Questions and answers on a nanobody against the small ribosomal subunit protein uS17

The target is the small ribosomal subunit protein uS17 from the PVC group of bacteria, and the binder is a nanobody. Each chain is numbered sequentially from its first residue.

Target sequence: MSQVPVEEKPTPERILRKERVGRVVSAKMDKTVVVLVERRVPHPRYKKIVTKRKRLYAHNEGNRAKEGDWVKVRETRPLSRLKRWEVVEILRKEEPRIEEVTP

Starting nanobody, the first working design: QVQLQESGGGLVQPGGSLRLSCTASESIDNFFFIGWYRQISGKERELVARIFIEFGTTDYSDSVKGRFTITRDNTKNTVYLQMNSLKRGDTAVYYCNALLTRDYGARDIWGQGTQVTVSS

The predicted pose of the binder on its target:
């Protein structure tokens, strides 16, 4: 018996718009956040894992994302020279901080 | 390629219980989150529950809080959705969903879905 593939589409498109996950490190600009995206990679010369970081400028509609939040951003048409991303989801909000005293 | 395999769907009477399972083809420690969405006929897909792996916290939709519980078993790379006190409005296709964040990219991974029908 031949097999007939079943078309299932929970994923609508192949990677036409890139997405990233990162932490908001600045929300001081109106409708714009700076998102820090990290990648852990092996050092090309040593076996040690190193962290590489990028900063992305993303549109923050309604100023909903705040500093410390974890967000998903999606690539979009350029909104300015630096802003090519938009916040599509706040994945995790930073917990309110209780003032802590350290030694 | 990362794959998610759901199981445990079926037909149940109102007030009954079901447990869904989702097994990943690699360690679930590699995900930012894993959980379930559902699609009620005629509506858009909606979050049901997810667990944020690194943080150990969970997210539930208001419509299922107190009735559904998500848990994980790292030894089997599996997450479970225990669904109690099921209502007719819970009838939907339930999809396992995970967010993989390797190589700077964020990729949503989806299972094929499993039908849950609550009917007497």

The structures and outcomes below all come from a model's predictions; no assay has measured any of this binding.

1. Would F55I, a substitution in the nanobody's CDR2, strengthen how the binder grips the target? No, it is predicted to weaken the grip, so the working design keeps Phe55. There, Phe55 lies against the target's Trp70 and Arg92. The model does not settle on a placement for Ile55, so its contacts are unknown. Isoleucine is nonpolar too, but it has no aromatic ring, and that is probably what Trp70 and Arg92 miss.

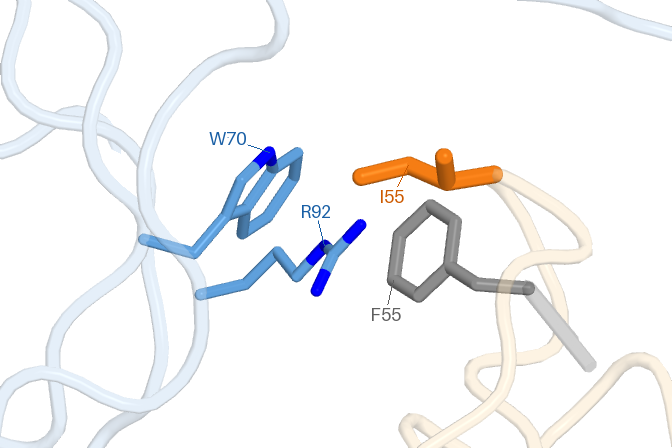
F55I in close-up, with the old side chain in gray, the new one in orange, and the target's Trp70 and Arg92 in blue. In every panel, a dashed line is a polar contact in that particular model; the description keeps to bonds found in a majority of the models.

2. Is predicted binding to the target worse or better with G105S, in CDR3? Neither; it is about the same, and Gly105 stays. In the working design, Gly105 makes only slight contact with the target's Glu19 and Arg20. Where Ser105 would sit is uncertain. A small, uncharged side chain probably offers these two charged residues little that glycine does not.

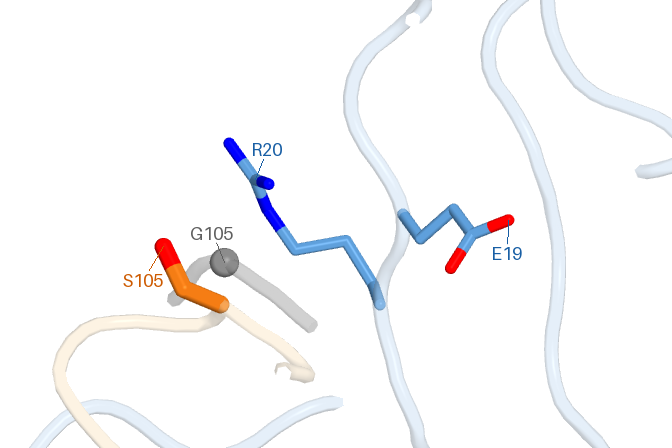
G105S in close-up, with the target's Glu19 and Arg20.

3. Does R50S, in CDR2, leave the target bound more firmly than the working design does? No, less firmly, by the model's estimate, and Arg50 is kept. Arg50 forms a salt bridge with the target's Glu89. Serine carries no charge, so it cannot replace that bridge, and this loss likely explains the result. The model gives no dependable position for Ser50 itself.

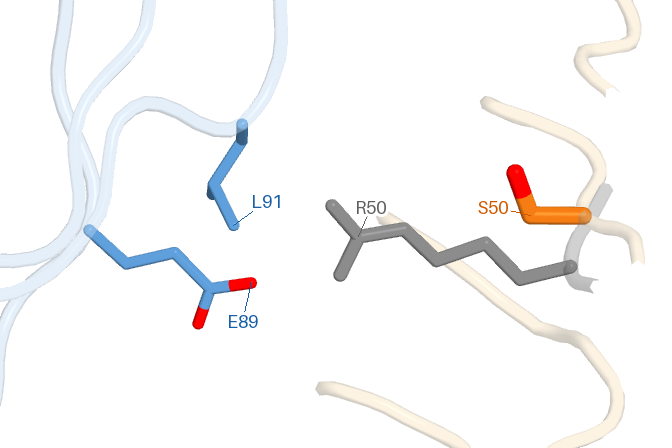
R50S in close-up, with the target's Glu89 and Leu91.

4. Would D108G, near the end of CDR3, strengthen the binder's hold? No, the hold is predicted to weaken, and the working design is unchanged. Asp108 has mixed surroundings: it forms a salt bridge with the target's Lys72, yet it also sits close to Glu19, which has the same negative charge. Glycine removes both the attraction and the repulsion. Since the variant is predicted to be worse, the attraction to Lys72 probably matters more. No reliable contacts can be read for Gly108.

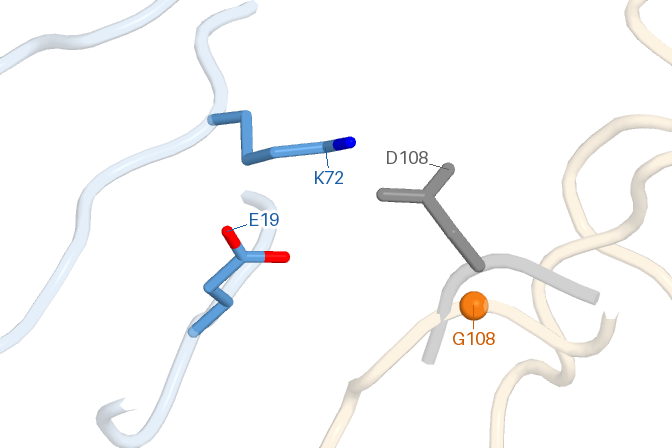
D108G in close-up, with the target's Glu19 and Lys72.

5. Is binding better or worse with L99I and T101M together, both in CDR3? Worse, the model predicts, so Leu99 and Thr101 remain. Both of these residues rest against the target's Val21. The new side chains are nonpolar as well, and neither is placed with any certainty, so the contacts do not explain the loss. Because the substitutions came as a pair, the fault could lie with either one or with both.

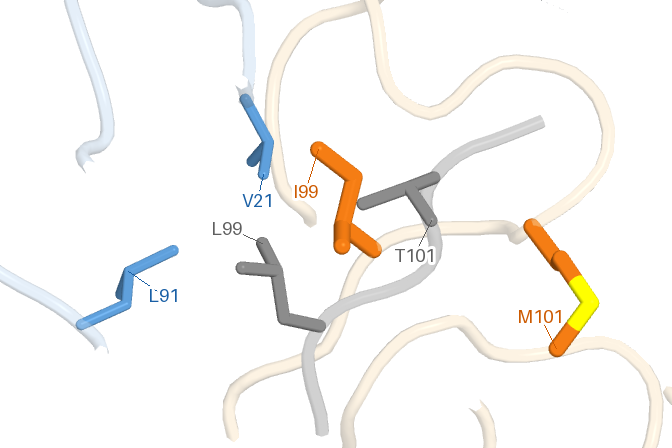
L99I and T101M in close-up, with the target's Val21 and Leu91.

6. Is the target held more firmly once F52N is made in CDR2? No, less firmly, according to the prediction, and Phe52 stays in the working design. Phe52 packs against the target's Leu91. Asparagine is smaller and polar, so it is probably a poor partner for a nonpolar leucine. The variant's own contacts remain unresolved.

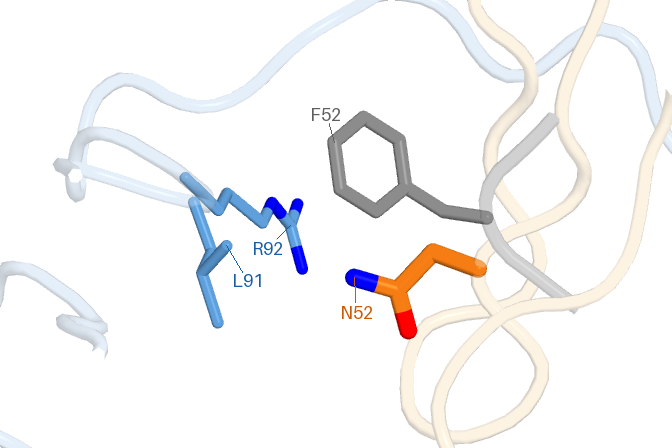
F52N in close-up, with the target's Leu91 and Arg92.

7. Would R50M and F52L together, both in CDR2, strengthen the grip? No, they are expected to weaken it, and neither is carried forward. Before the change, Arg50 pairs with the target's Glu89 and Phe52 covers Leu91. Methionine has no charge to offer Glu89, which may account for much of the loss. Leucine is still nonpolar but lacks the ring, and its share cannot be separated here. The pose of the double variant is unclear.

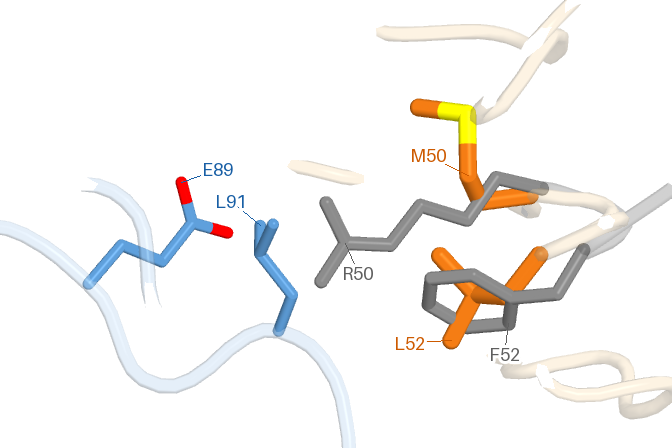
R50M and F52L, laid onto the earlier design's pose, with the target's Glu89 and Leu91.

8. Is predicted binding worse or better with F32Y, in CDR1? Worse, so Phe32 is retained. Phe32 touches the target's Val21, Trp70 and Leu91, a nonpolar group. Tyrosine keeps the aromatic ring and adds a polar hydroxyl, which is probably unwelcome among such neighbors. That remains a guess, because the model does not show clearly where Tyr32 goes.

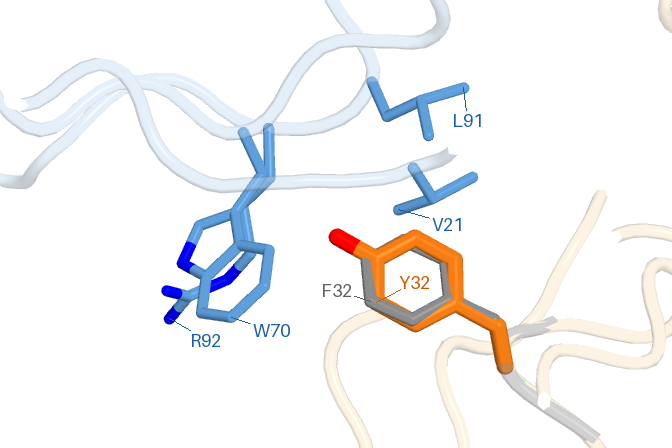
F32Y, laid onto the earlier design's pose, with the target's Val21, Trp70, Leu91 and Arg92.

9. What about F32M at the same CDR1 position: does it bind the target more firmly than the working design? No, less firmly, in the model's view, and Phe32 stays. The residue being replaced still lies against Val21, Trp70 and Leu91 of the target. Methionine is nonpolar but flexible, with no ring. Taken with the tyrosine variant, this suggests that the site favors a ring without a polar group. Met32 has no trustworthy predicted contacts.

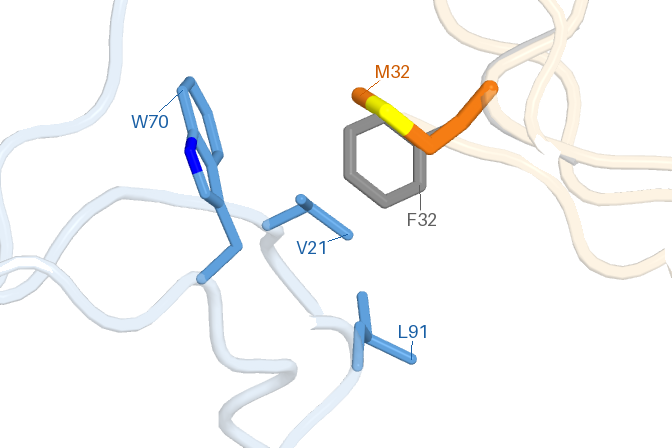
F32M, laid onto the earlier design's pose, with the target's Val21, Trp70 and Leu91.

10. Would R50I, in CDR2, strengthen the grip? No, it is predicted to weaken it, and Arg50 remains. The salt bridge between Arg50 and the target's Glu89 is again what is at stake. Isoleucine has bulk but no charge, and the uncharged serine at this position also did worse. Positive charge is therefore the likeliest need here, although Ile50 is not placed clearly enough to show what it touches.

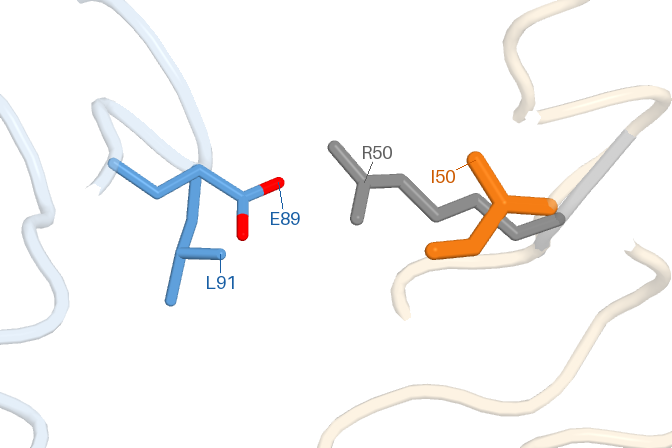
R50I, laid onto the earlier design's pose, with the target's Glu89 and Leu91.

11. Is binding worse or better with E54R and T57D together, both in CDR2? Better, by prediction, and both enter the working design. Glu54 had no lasting contact with the target, and Thr57 made only a faint one with Arg92. Now Arg54 forms a salt bridge with the target's Glu38 and packs on Trp70, while Asp57 forms one with Arg92. The salt bridge from the binder's Asp103 to the target's Arg39 disappears. The new opposite-charge pairs probably outweigh that loss, but the pair does not show how much each substitution contributes.

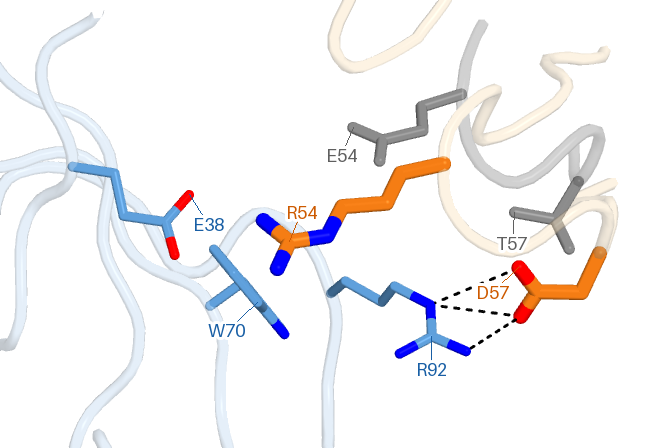
E54R and T57D in close-up, with the target's Glu38, Trp70 and Arg92.

12. With Asp57 now in CDR2, does D57Y leave the target bound more firmly? No, less firmly, the model suggests, and Asp57 is kept. It pairs with the target's Arg92 through a salt bridge. Tyrosine brings an aromatic ring but no negative charge, so that bridge is probably what is missed. The variant's placement is too uncertain to say what Tyr57 touches instead.

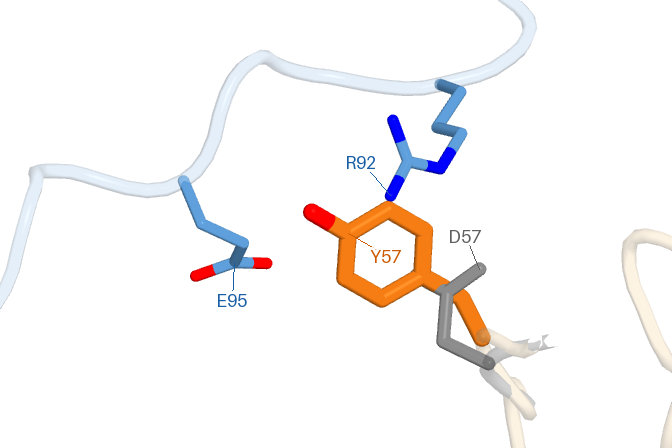
D57Y, laid onto the earlier design's pose, with the target's Arg92 and Glu95.

13. Would D57P, at the same position, strengthen the grip? No, it is predicted to weaken it greatly, and Asp57 again stays. Like tyrosine, proline cannot supply the negative charge that meets the target's Arg92. It also stiffens the backbone, which may be why the predicted drop is so large. No settled pose is available to test that idea.

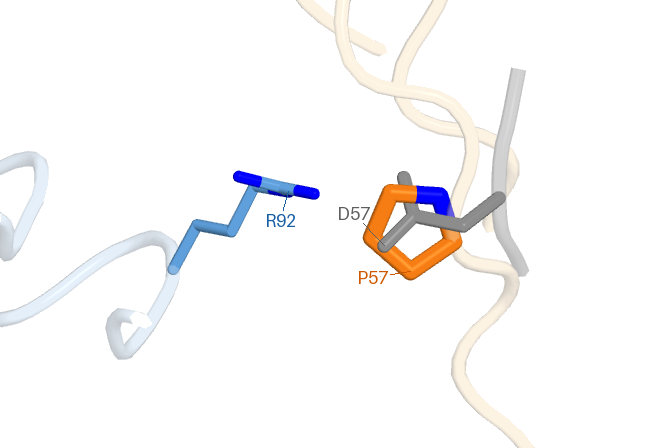
D57P, laid onto the earlier design's pose, with the target's Arg92.

14. Is predicted binding worse or better with Y104W, in CDR3? Better, and Trp104 joins the working design. Tyr104 packed on the target's Arg20 and Arg39. Trp104 reaches further, lying against Arg20, Val37, Glu38, Arg39, Lys52, Arg53 and Lys54, and its backbone hydrogen-bonds to Arg20. The binder's Asp103 also regains its salt bridge with Arg39. The larger aromatic surface is the likely source of the gain.

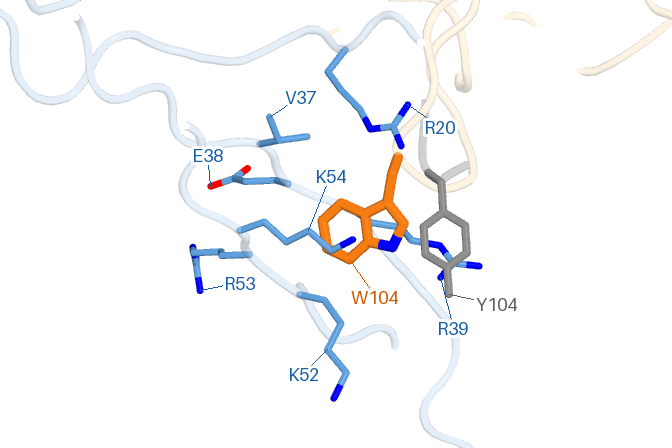
Y104W in close-up, with the target's Arg20, Val37, Glu38, Arg39, Lys52, Arg53 and Lys54.

15. Does G105D, in CDR3, hold the target more firmly than the working design? Yes, more firmly, as modelled, and Asp105 is carried forward. Gly105 hardly met the target's Glu19 and Arg20. Asp105 forms a salt bridge with Arg20 and packs on Lys18. In exchange, Trp104 loses its packing on Arg20 and its backbone hydrogen bond to that residue. Negative charge beside two positive residues probably more than repays this, whereas uncharged serine made no real difference here.

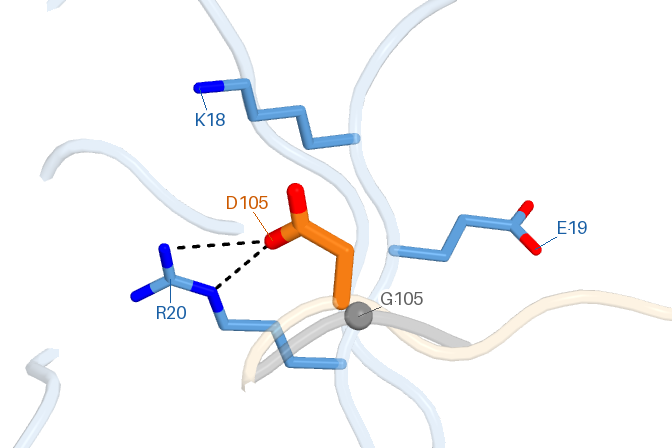
G105D in close-up, with the target's Lys18, Glu19 and Arg20.

16. Would T101L, in CDR3, strengthen the grip? Yes, it is predicted to, and Leu101 enters the working design. Thr101 already packed on the target's Val21, and Leu101 does the same. Leucine is larger and fully nonpolar, so it probably suits valine better. Trp104 also packs on the target's Arg20 again.

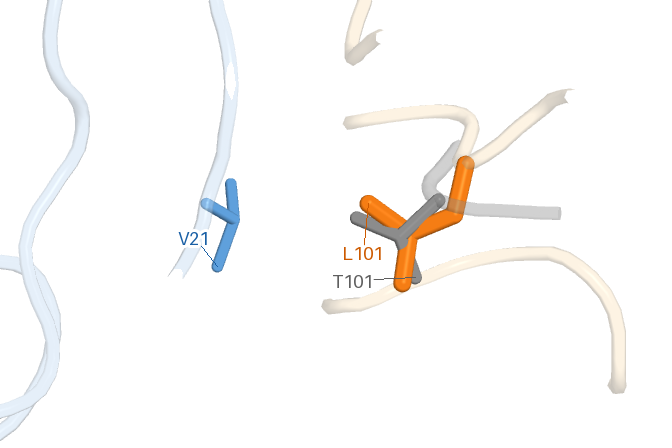
T101L in close-up, with the target's Val21.

17. Is binding better or worse with A106L, late in CDR3? Far worse, according to the model, and Ala106 stays. Ala106 packs on the target's Arg20 and shares a backbone-to-backbone hydrogen bond with Glu19. Leu106 touches more of the target, namely Glu19, Arg20, Val21 and Lys72, but that hydrogen bond is gone. So are the salt bridge from the binder's Asp108 to Lys72 and the packing of Leu99 on Leu91. The extra bulk probably disturbs its neighbors more than its own contacts repay.

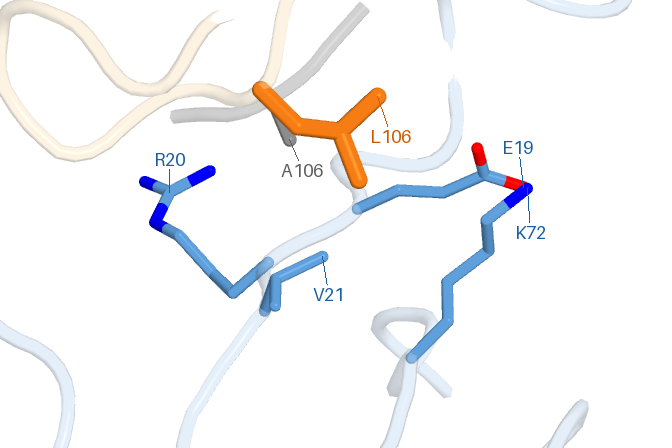
A106L in close-up, with the target's Glu19, Arg20, Val21 and Lys72.

The best design overall is therefore the one that carries E54R, T57D, Y104W, G105D and T101L. It is predicted to bind far better than the starting nanobody.

Final nanobody: QVQLQESGGGLVQPGGSLRLSCTASESIDNFFFIGWYRQISGKERELVARIFIRFGDTDYSDSVKGRFTITRDNTKNTVYLQMNSLKRGDTAVYYCNALLLRDWDARDIWGQGTQVTVSS

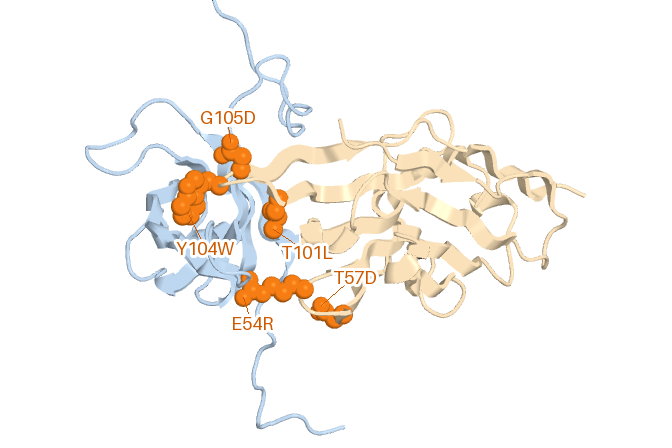
The whole final complex, with the target in pale blue, the nanobody in pale orange, and the side chains that differ from the start as orange spheres.

What does this target want from a binder? The predictions favor nonpolar side chains over its patch of Val21, Trp70 and Leu91, surrounded by charges that answer the target's own. Phe32 suits the patch better than tyrosine or methionine, and Phe55 better than isoleucine. Phe52 is preferred to asparagine; leucine there was tried only alongside the loss of Arg50. Leu101 improves on threonine against Val21, while Leu99 was never tested alone.

Among the charges, position 50 needs a positive side chain for Glu89, and position 108 does better with aspartate, facing Lys72, than with glycine. Asp57 answers Arg92, and Asp105 answers Arg20. Arg54 pairs with Glu38, but its separate value is unproven because it arrived together with Asp57. At position 104, a broad tryptophan is favored across the strand residues from Arg20 to Lys54.

The predictions advise against giving up the charges at 50, 57 or 108, placing a polar group at 32 or 52, or adding bulk at 106, where small alanine keeps the backbone close to Glu19.